Researcher: The target is a phage protein from Paenibacillus, or possibly one domain of it. The site is a mostly helical surface with adjoining loops, and the binder is an antibody Fv.

The target sequence is: MRINKVPITLDRERSIVFDLNAFCALEEKFGSEKKAVEELATGSLKAVRTFLWAGLIHEDELLTEKQVGSMISAQNIQEIAEQLLLAASGSLPEAKTEAKN

The starting design is: VH: QVQLLQSGAELVRPGASVTLSCKASGYNIIIYYMHWVKQTPVRGLDWIGAFFLLIDIAASNQKVKGRAILTADKSSSTAYMELRSLTSEDSAVYYCTRQFAFTRPDVWGTGTTVTVSS VL: DVLMTQTPLSLPVSLGGQASISCRSSQSLQYFNGFNNLEWYLQKPGQSPKLLIYKVSKLESGVPDRFSGSGSGTDFTLKISRVETEDLGVYYCFQYLGLRGTFGGGTKLEIK

Co-folded model of the target and the binder:
Amino acid sequence: MRINKVPITLDRERSIVFDLNAFCALEEKFGSEKKAVEELATGSLKAVRTFLWAGLIHEDELLTEKQVGSMISAQNIQEIAEQLLLAASGSLPEAKTEAKN
Amino acid sequence: QVQLLQSGAELVRPGASVTLSCKASGYNIIIYYMHWVKQTPVRGLDWIGAFFLLIDIAASNQKVKGRAILTADKSSSTAYMELRSLTSEDSAVYYCTRQFAFTRPDVWGTGTTVTVSS
Amino acid sequence: DVLMTQTPLSLPVSLGGQASISCRSSQSLQYFNGFNNLEWYLQKPGQSPKLLIYKVSKLESGVPDRFSGSGSGTDFTLKISRVETEDLGVYYCFQYLGLRGTFGGGTKLEIK
């Protein structure tokens, strides 16, 4: 699993890391990594908050999902969700190369 | 420059299947949704379905559920829609369009005309 | 599935006149307090759809300011002041979230 440190500006400068601990936290919340990414990609507000939280706890272990939710607004949620998908894509296996016909 | 190049016109018989292609260039198709949109003079634009290659998931509307197979191939940067059990109601122009999550669709293909006739 | 009901189906106008097109959803499109994923497209014969307005009221680059969008929740409106010949065609509203989207039935803007 590659560890990509992604800078993000929220209430202050922070970084996002989706390491094994972050994915374990996501697995506990969603049941699987695939389900977690699916909920994020389908626009779940709860998924945006939980993904952002999981990505932040590597440098702020006491952070709660509620505190993270206060950093998200109508003005920044689309950019945050995009950054989370991009950061997570670097930590997932690449898509299969087989053609579907 | 970002482009979506769609396959050429198709003339097919009722009951047959057709596979439409949409070749992407200038970007990474893995992290974009690829939507398929049908257009007829009577019903106008009608969203058919979408495919998200990153986690290999698809969705489709009720009218084509079970008949539409949406896929993509990373190595050729091409998205596909196979539509099975064709009827004359499937005669339409079909567009592909890409979307990055939570943003608007920003690039459209030029369309592929499908004609279903006996 | 979200149903989008668009009215009128045909809208005859005079050049230089005003046009108003309505779109209503079967359920609230409010994604996040004050935020709706609703768009307006124009399609001319033989062309791909062209985005005019996104997020209810934001003009896409290159779209004249005689176009405006408004609404929230379930009721949305596209307005065109001083209609020009380049504005003729079929207008569609579109809503989306994640993988899924829905178009309205379309409104043909035509000259009286």

Modeller: Every structure and outcome here is computed, and no affinity is measured. Numbering runs sequentially along each chain, without a standard antibody scheme.

Researcher: What does light-chain Asn37Ser do in CDR-L1?

Modeller: The asparagine has no stable contact with the target, and predicted affinity is essentially unchanged. Serine makes none either, though the pose shifts and trades some contacts elsewhere. The start remains the working design.

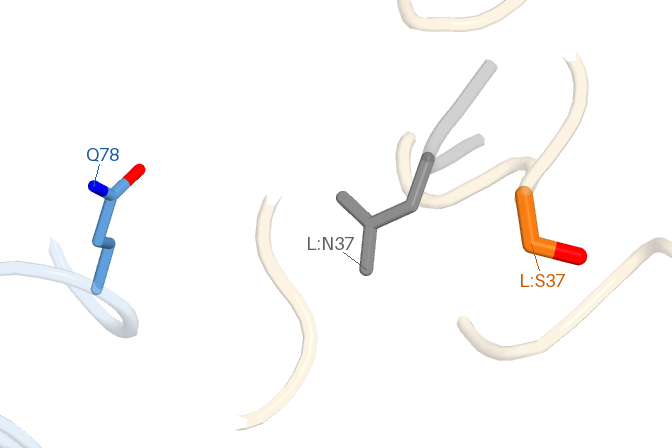
Light-chain Asn37Ser is shown near target Gln78, with the old side chain gray, the new one orange and the target blue. Only one of the repeated predictions is pictured each time, with dashes for its possible hydrogen bonds; the text follows the consensus of the predictions, so the two can differ.

Researcher: And light-chain Leu97Arg in CDR-L3?

Modeller: The leucine only grazes target Thr42. The edit is predicted to be harmless, but brings no gain and is not kept. The pose shifts and arginine finds no lasting partner, suggesting that this side chain contributes little.

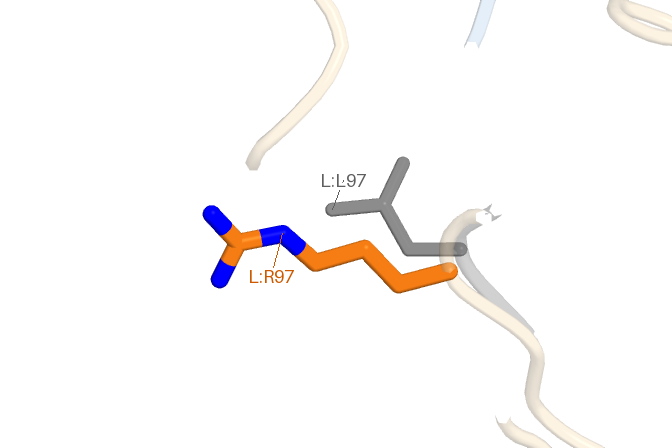
Light-chain Leu97Arg is shown with the old binder laid onto the new pose and no target residue close enough to draw.

Researcher: What about heavy-chain Leu54Glu/Phe102Tyr?

Modeller: Leu54 in CDR-H2 rests on target Ser89, while Phe102 in CDR-H3 sits among target Gly43, Val48, Gln78 and Ala81. Predicted affinity falls, and the pair is dropped. No reliable pose emerges. Adding a charge and a hydroxyl may disturb nonpolar packing, but their effects cannot be separated.

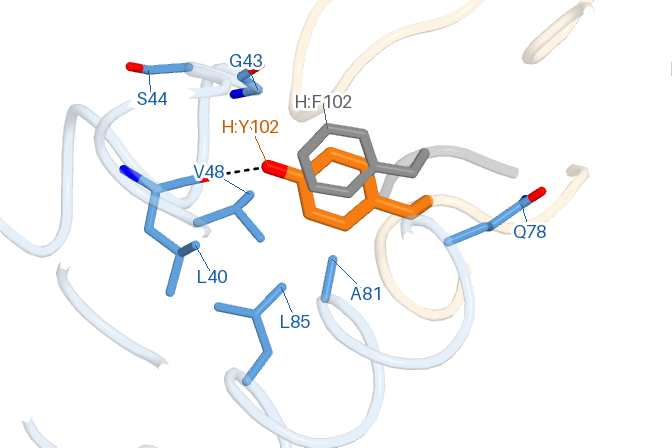
Heavy-chain Phe102Tyr is shown with target residues including Gly43, Val48, Gln78 and Ala81.

Researcher: How does heavy-chain Phe100Trp fare?

Modeller: This CDR-H3 phenylalanine lies against target Glu82. The variant scores below the working design and is set aside. Its placement is uncertain, so crowding by the larger ring is only a possible explanation.

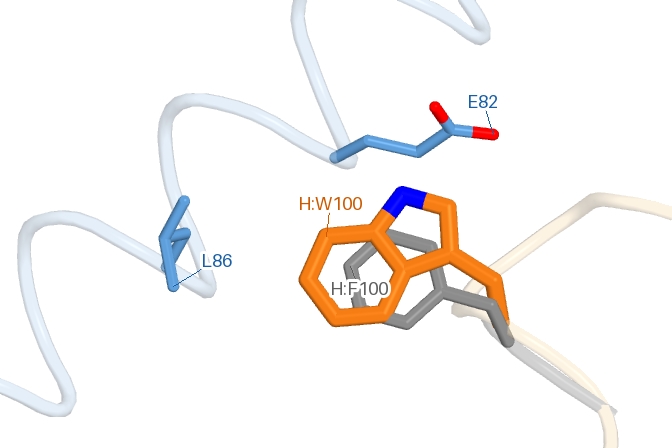
Heavy-chain Phe100Trp is shown with target Glu82 and Leu86.

Researcher: What happens with heavy-chain Tyr33Trp and light-chain Leu99Gln together?

Modeller: Tyr33 in CDR-H1 touches target Ala41 and hydrogen-bonds to its backbone, while Leu99 in CDR-L3 has no regular partner. Predicted affinity rises sharply, and both edits enter the working design.

Tryptophan preserves those interactions and also reaches target Thr42, which the glutamine brushes. The pose shifts, bringing heavy-chain Ile31, Ile55 and Phe100 against target Leu85, Lys34 and Ala81 respectively, while light-chain Lys55 loses its hydrogen bond to target Gln78. The indole plausibly covers more surface while still donating a hydrogen bond, though the gain belongs to the pair.

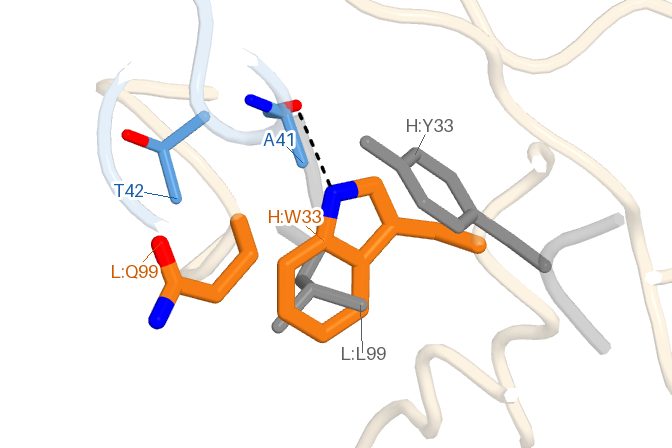
Heavy-chain Tyr33Trp and light-chain Leu99Gln are shown with target Ala41 and Thr42.

Researcher: What comes of heavy-chain Ile55Tyr/Phe102Thr?

Modeller: Ile55 in CDR-H2 meets target Lys34, Val37 and Glu38. Phe102 now nestles among target Gly43, Ser44, Leu45, Val48, Ile77 and Ala81. The pair is predicted to be very harmful and is discarded. There is no dependable pose, but threonine may underfill the ring's space, and tyrosine may fit poorly against the helix.

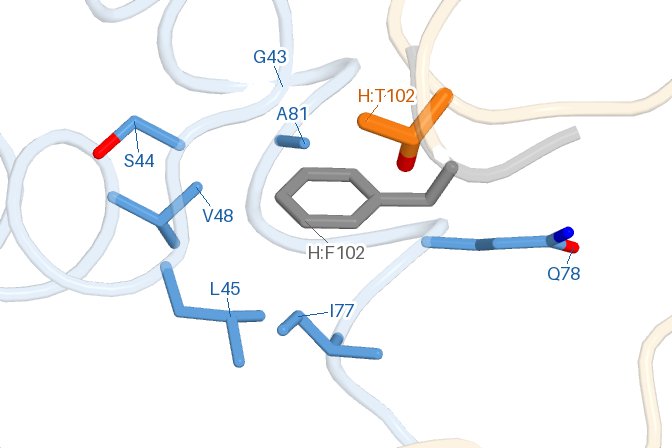
Heavy-chain Phe102Thr is shown with target residues including Gly43, Leu45, Val48 and Ile77.

Researcher: And heavy-chain Tyr32Phe/Ile55Leu?

Modeller: Tyr32 in CDR-H1 skims target Glu82, and Ile55 has the helix contacts just described. These edits are expected to reduce affinity, so neither stays. Phenylalanine has no steady partner, and leucine retains target Val37 and Glu38 but loses Lys34. Heavy-chain Trp33 and Phe52 also lose packing. Isoleucine's branching may matter, as may the missing hydroxyl.

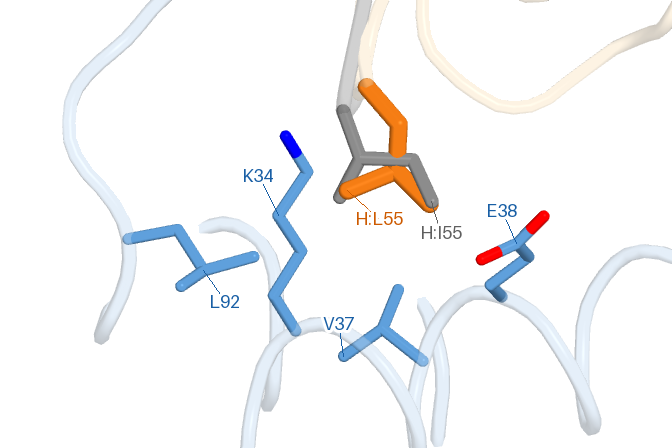
Heavy-chain Ile55Leu is shown with target Lys34, Val37, Glu38 and Leu92.

Researcher: What does heavy-chain Ile31Phe do?

Modeller: This CDR-H1 isoleucine leans on target Leu85 and Leu86. Predicted affinity falls steeply, and isoleucine stays. The variant cannot be placed with confidence. Both side chains are hydrophobic, so size or shape is the likelier problem.

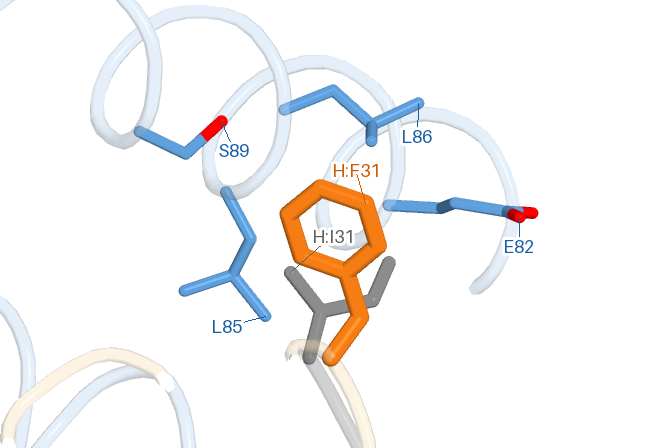
Heavy-chain Ile31Phe is laid onto the earlier design's pose beside target Glu82, Leu85, Leu86 and Ser89.

Researcher: How about heavy-chain Leu54Tyr?

Modeller: The leucine currently touches target Val37, Ser89 and Leu92. The variant scores above the working design and replaces it. Tyrosine lies against target Val37, Leu85 and Ser89 and hydrogen-bonds to the backbone of Ala88 and Ser89. Heavy-chain Tyr32 gains a hydrogen bond to target Glu82, although heavy-chain Trp33 and Phe52 give up some packing. The spot seems to suit a nonpolar ring with a polar tip.

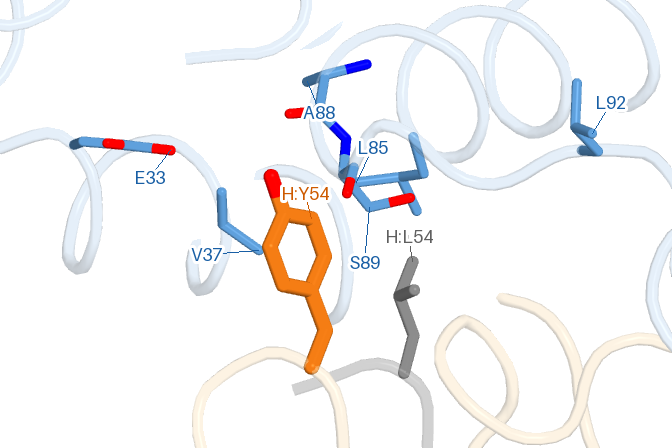
Heavy-chain Leu54Tyr is shown with target residues including Val37, Leu85, Ala88 and Ser89.

Researcher: This round brings heavy-chain Phe100Leu/Ala101Pro in CDR-H3. What follows?

Modeller: Phe100 contacts target Ala81, Glu82 and Leu85, and Ala101 contacts target Ala41. The pair is predicted to be helpful and is carried forward. Leucine keeps only target Glu82, while proline spans Ala41 and Leu85.

Elsewhere, heavy-chain Phe52 regains target Leu85, and heavy-chain Tyr32 loses its bond to target Glu82. Target Glu94 gains packing from heavy-chain Tyr27 and a salt bridge from heavy-chain Arg98. Proline may stiffen the loop while bridging the helices, but neither edit is tested alone.

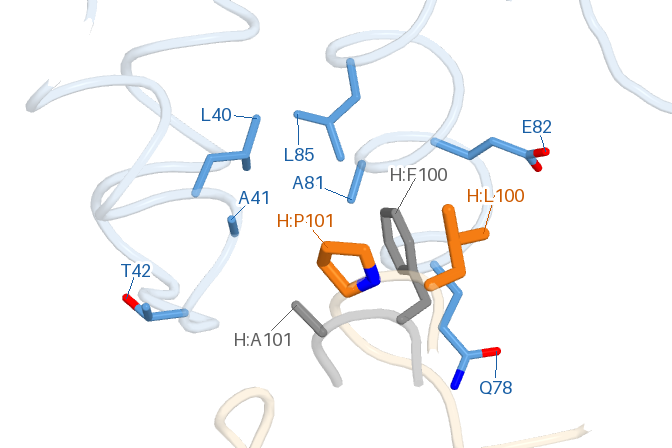
Heavy-chain Phe100Leu/Ala101Pro is shown with target residues including Ala41, Ala81, Glu82 and Leu85.

Researcher: What about heavy-chain Phe52Thr/Ile55Arg in CDR-H2?

Modeller: Phe52 covers target Ala41 and Leu85, and Ile55 still meets target Lys34, Val37 and Glu38. The variant scores far below the working design and is dropped. With no trustworthy pose, I can only infer that losing the ring, adding a long charged side chain, or both, disrupts packing.

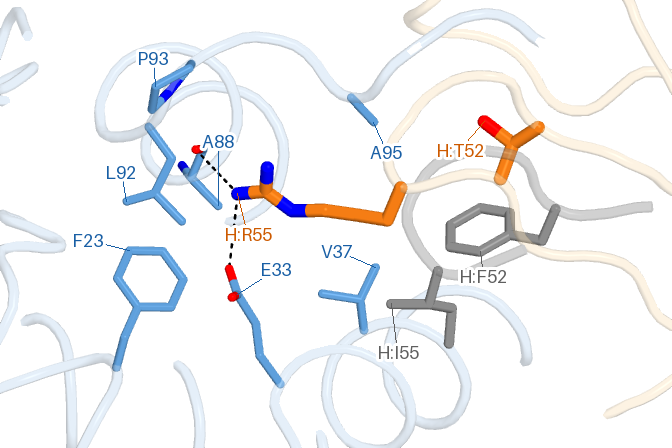
Heavy-chain Phe52Thr/Ile55Arg is shown with target residues including Glu33, Val37, Ala88 and Leu92.

Researcher: And heavy-chain Ile30His/Tyr32Leu in CDR-H1?

Modeller: Ile30 lightly touches target Ser89 and Ser91, while Tyr32 now hydrogen-bonds to target Glu94. The pair is expected to reduce affinity greatly and is not kept. Histidine just reaches target Ser89, and leucine makes no stable contact. Heavy-chain Tyr27 and Arg98 lose target Glu94, and heavy-chain Ile55 loses target Lys34. The original residues may help position their neighbours.

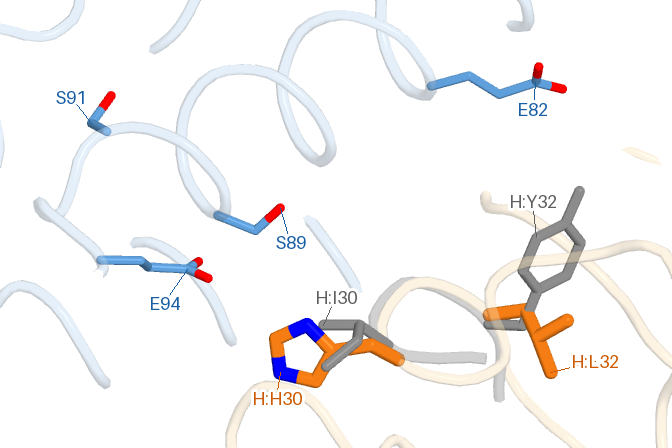
Heavy-chain Ile30His/Tyr32Leu is shown with target Glu82, Ser89, Ser91 and Glu94.

Researcher: How does heavy-chain Phe102Gln/Thr103Asn compare?

Modeller: Phe102 is surrounded by target Leu40, Gly43, Ser44, Val48, Ile77, Gln78 and Ala81. Its backbone hydrogen-bonds to Gln78, which heavy-chain Thr103 also touches. Predicted affinity falls a long way, so the working design stands. In a shifted pose, glutamine has no lasting contact, asparagine grazes target Gln75, and heavy-chain Tyr27 and Arg98 leave target Glu94. A polar amide probably substitutes poorly for a ring in this largely nonpolar pocket, though the asparagine may contribute too.

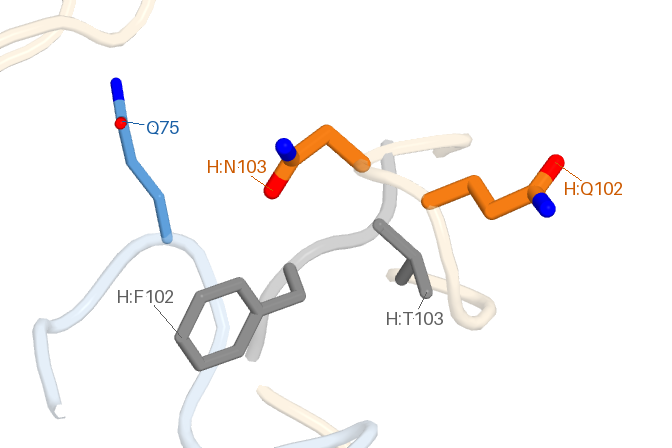
Heavy-chain Phe102Gln/Thr103Asn is shown near target Gln75, with the old binder laid onto the new pose.

Researcher: What does light-chain Asn33Tyr change?

Modeller: This CDR-L1 asparagine rests on target Ala74. The variant scores about level with the working design and is not adopted. Tyrosine covers target Ser73 as well, but extra contact with that loop appears to add little.

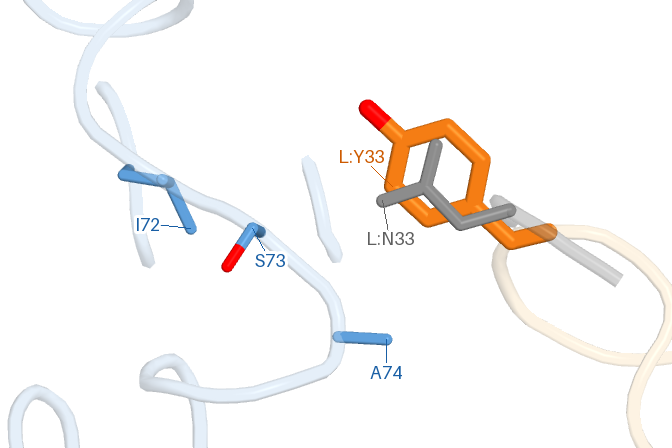
Light-chain Asn33Tyr is shown with target Ile72, Ser73 and Ala74.

Researcher: And heavy-chain Tyr32Pro/Phe52Ile?

Modeller: Tyr32 bonds to target Glu94, and Phe52 sits against target Ala41 and Leu85. The combination is predicted to be strongly harmful and is rejected. No convincing pose results. Proline could distort CDR-H1, and isoleucine may not span the surface that the ring covers.

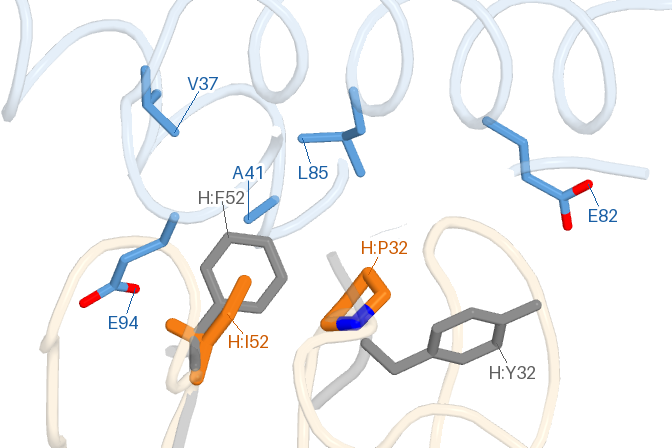
Heavy-chain Tyr32Pro/Phe52Ile is shown with target Val37, Ala41, Glu82, Leu85 and Glu94.

Researcher: What about light-chain Tyr96Gln?

Modeller: This CDR-L3 tyrosine makes only glancing contact with target Gln78. The edit is expected to enhance affinity and joins the working design. Glutamine has no steady target partner, and heavy-chain Tyr27 and Arg98 lose their contacts with target Glu94. The contacts do not explain the gain.

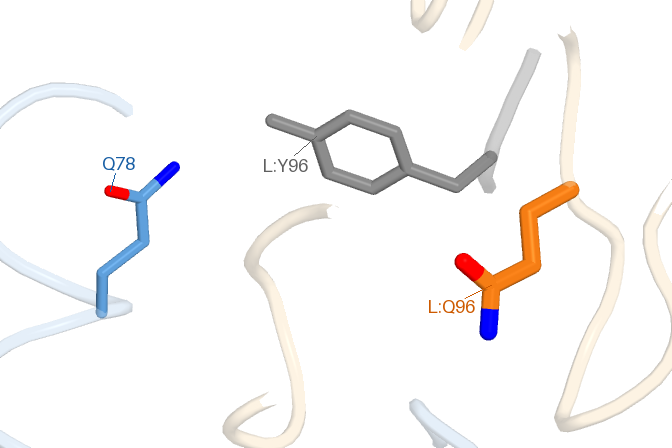
Light-chain Tyr96Gln is shown with target Gln78.

Researcher: How do heavy-chain Ile57Asn and light-chain Lys55Tyr fare together?

Modeller: Ile57 in CDR-H2 lies against target Glu38, and Lys55 in CDR-L2 brushes target Ala74 and Gln78. Predicted affinity falls, and neither edit is kept. Asparagine hydrogen-bonds to target Glu38, while tyrosine just reaches target Gln78. A hydrogen bond that competes with water may not repay the lost packing, although either edit could be responsible.

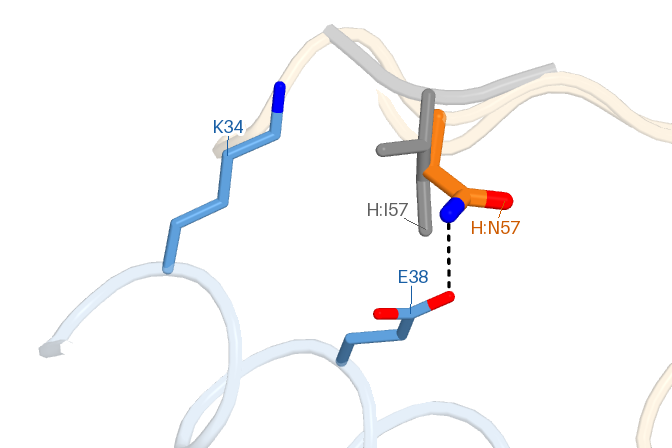
Heavy-chain Ile57Asn is shown with target Lys34 and Glu38.

Researcher: Which design is best overall?

Modeller: The one carrying heavy-chain Tyr33Trp/Leu54Tyr/Phe100Leu/Ala101Pro and light-chain Tyr96Gln/Leu99Gln. It scores far above the start, with a confidently predicted interface.

Its sequence is: VH: QVQLLQSGAELVRPGASVTLSCKASGYNIIIYWMHWVKQTPVRGLDWIGAFFLYIDIAASNQKVKGRAILTADKSSSTAYMELRSLTSEDSAVYYCTRQLPFTRPDVWGTGTTVTVSS VL: DVLMTQTPLSLPVSLGGQASISCRSSQSLQYFNGFNNLEWYLQKPGQSPKLLIYKVSKLESGVPDRFSGSGSGTDFTLKISRVETEDLGVYYCFQQLGQRGTFGGGTKLEIK

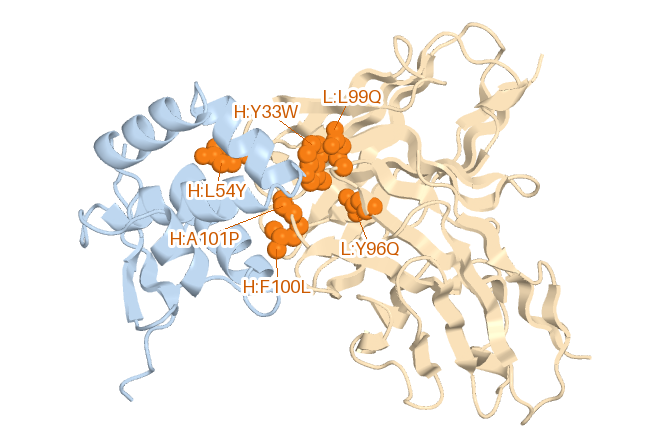
The whole final complex is shown with the target pale blue, the binder pale orange and the side chains that differ from the start as orange spheres.

Researcher: So what does this target want from a binder?

Modeller: The predictions favor closely fitted nonpolar side chains, supported by hydrogen bonds to the target's backbone. Heavy-chain Trp33 combines packing with such bonding at target Ala41, and heavy-chain Tyr54 does so at target Ala88 and Ser89, also bonding to target Glu33 in the final model. Heavy-chain Phe102 fills the pocket around target Val48 and Ile77, while heavy-chain Phe52 and Pro101 bridge target Ala41 and Leu85.

Around these, the favored heavy-chain residues are aliphatic: Ile31, Ile55, Ile57 and Leu100. The light chain supplies the rings of Tyr31 and Phe32 at target Leu45, with the tyrosine also bonding to the backbone of target Gly43.

The predictions argue against larger side chains such as phenylalanine at heavy-chain 31 or tryptophan at heavy-chain 100. With less certainty, because those edits come in pairs, they also discourage replacing heavy-chain Tyr32, Phe52 or Ile55, putting an acid at heavy-chain 54, or making heavy-chain 57 or 102 more polar.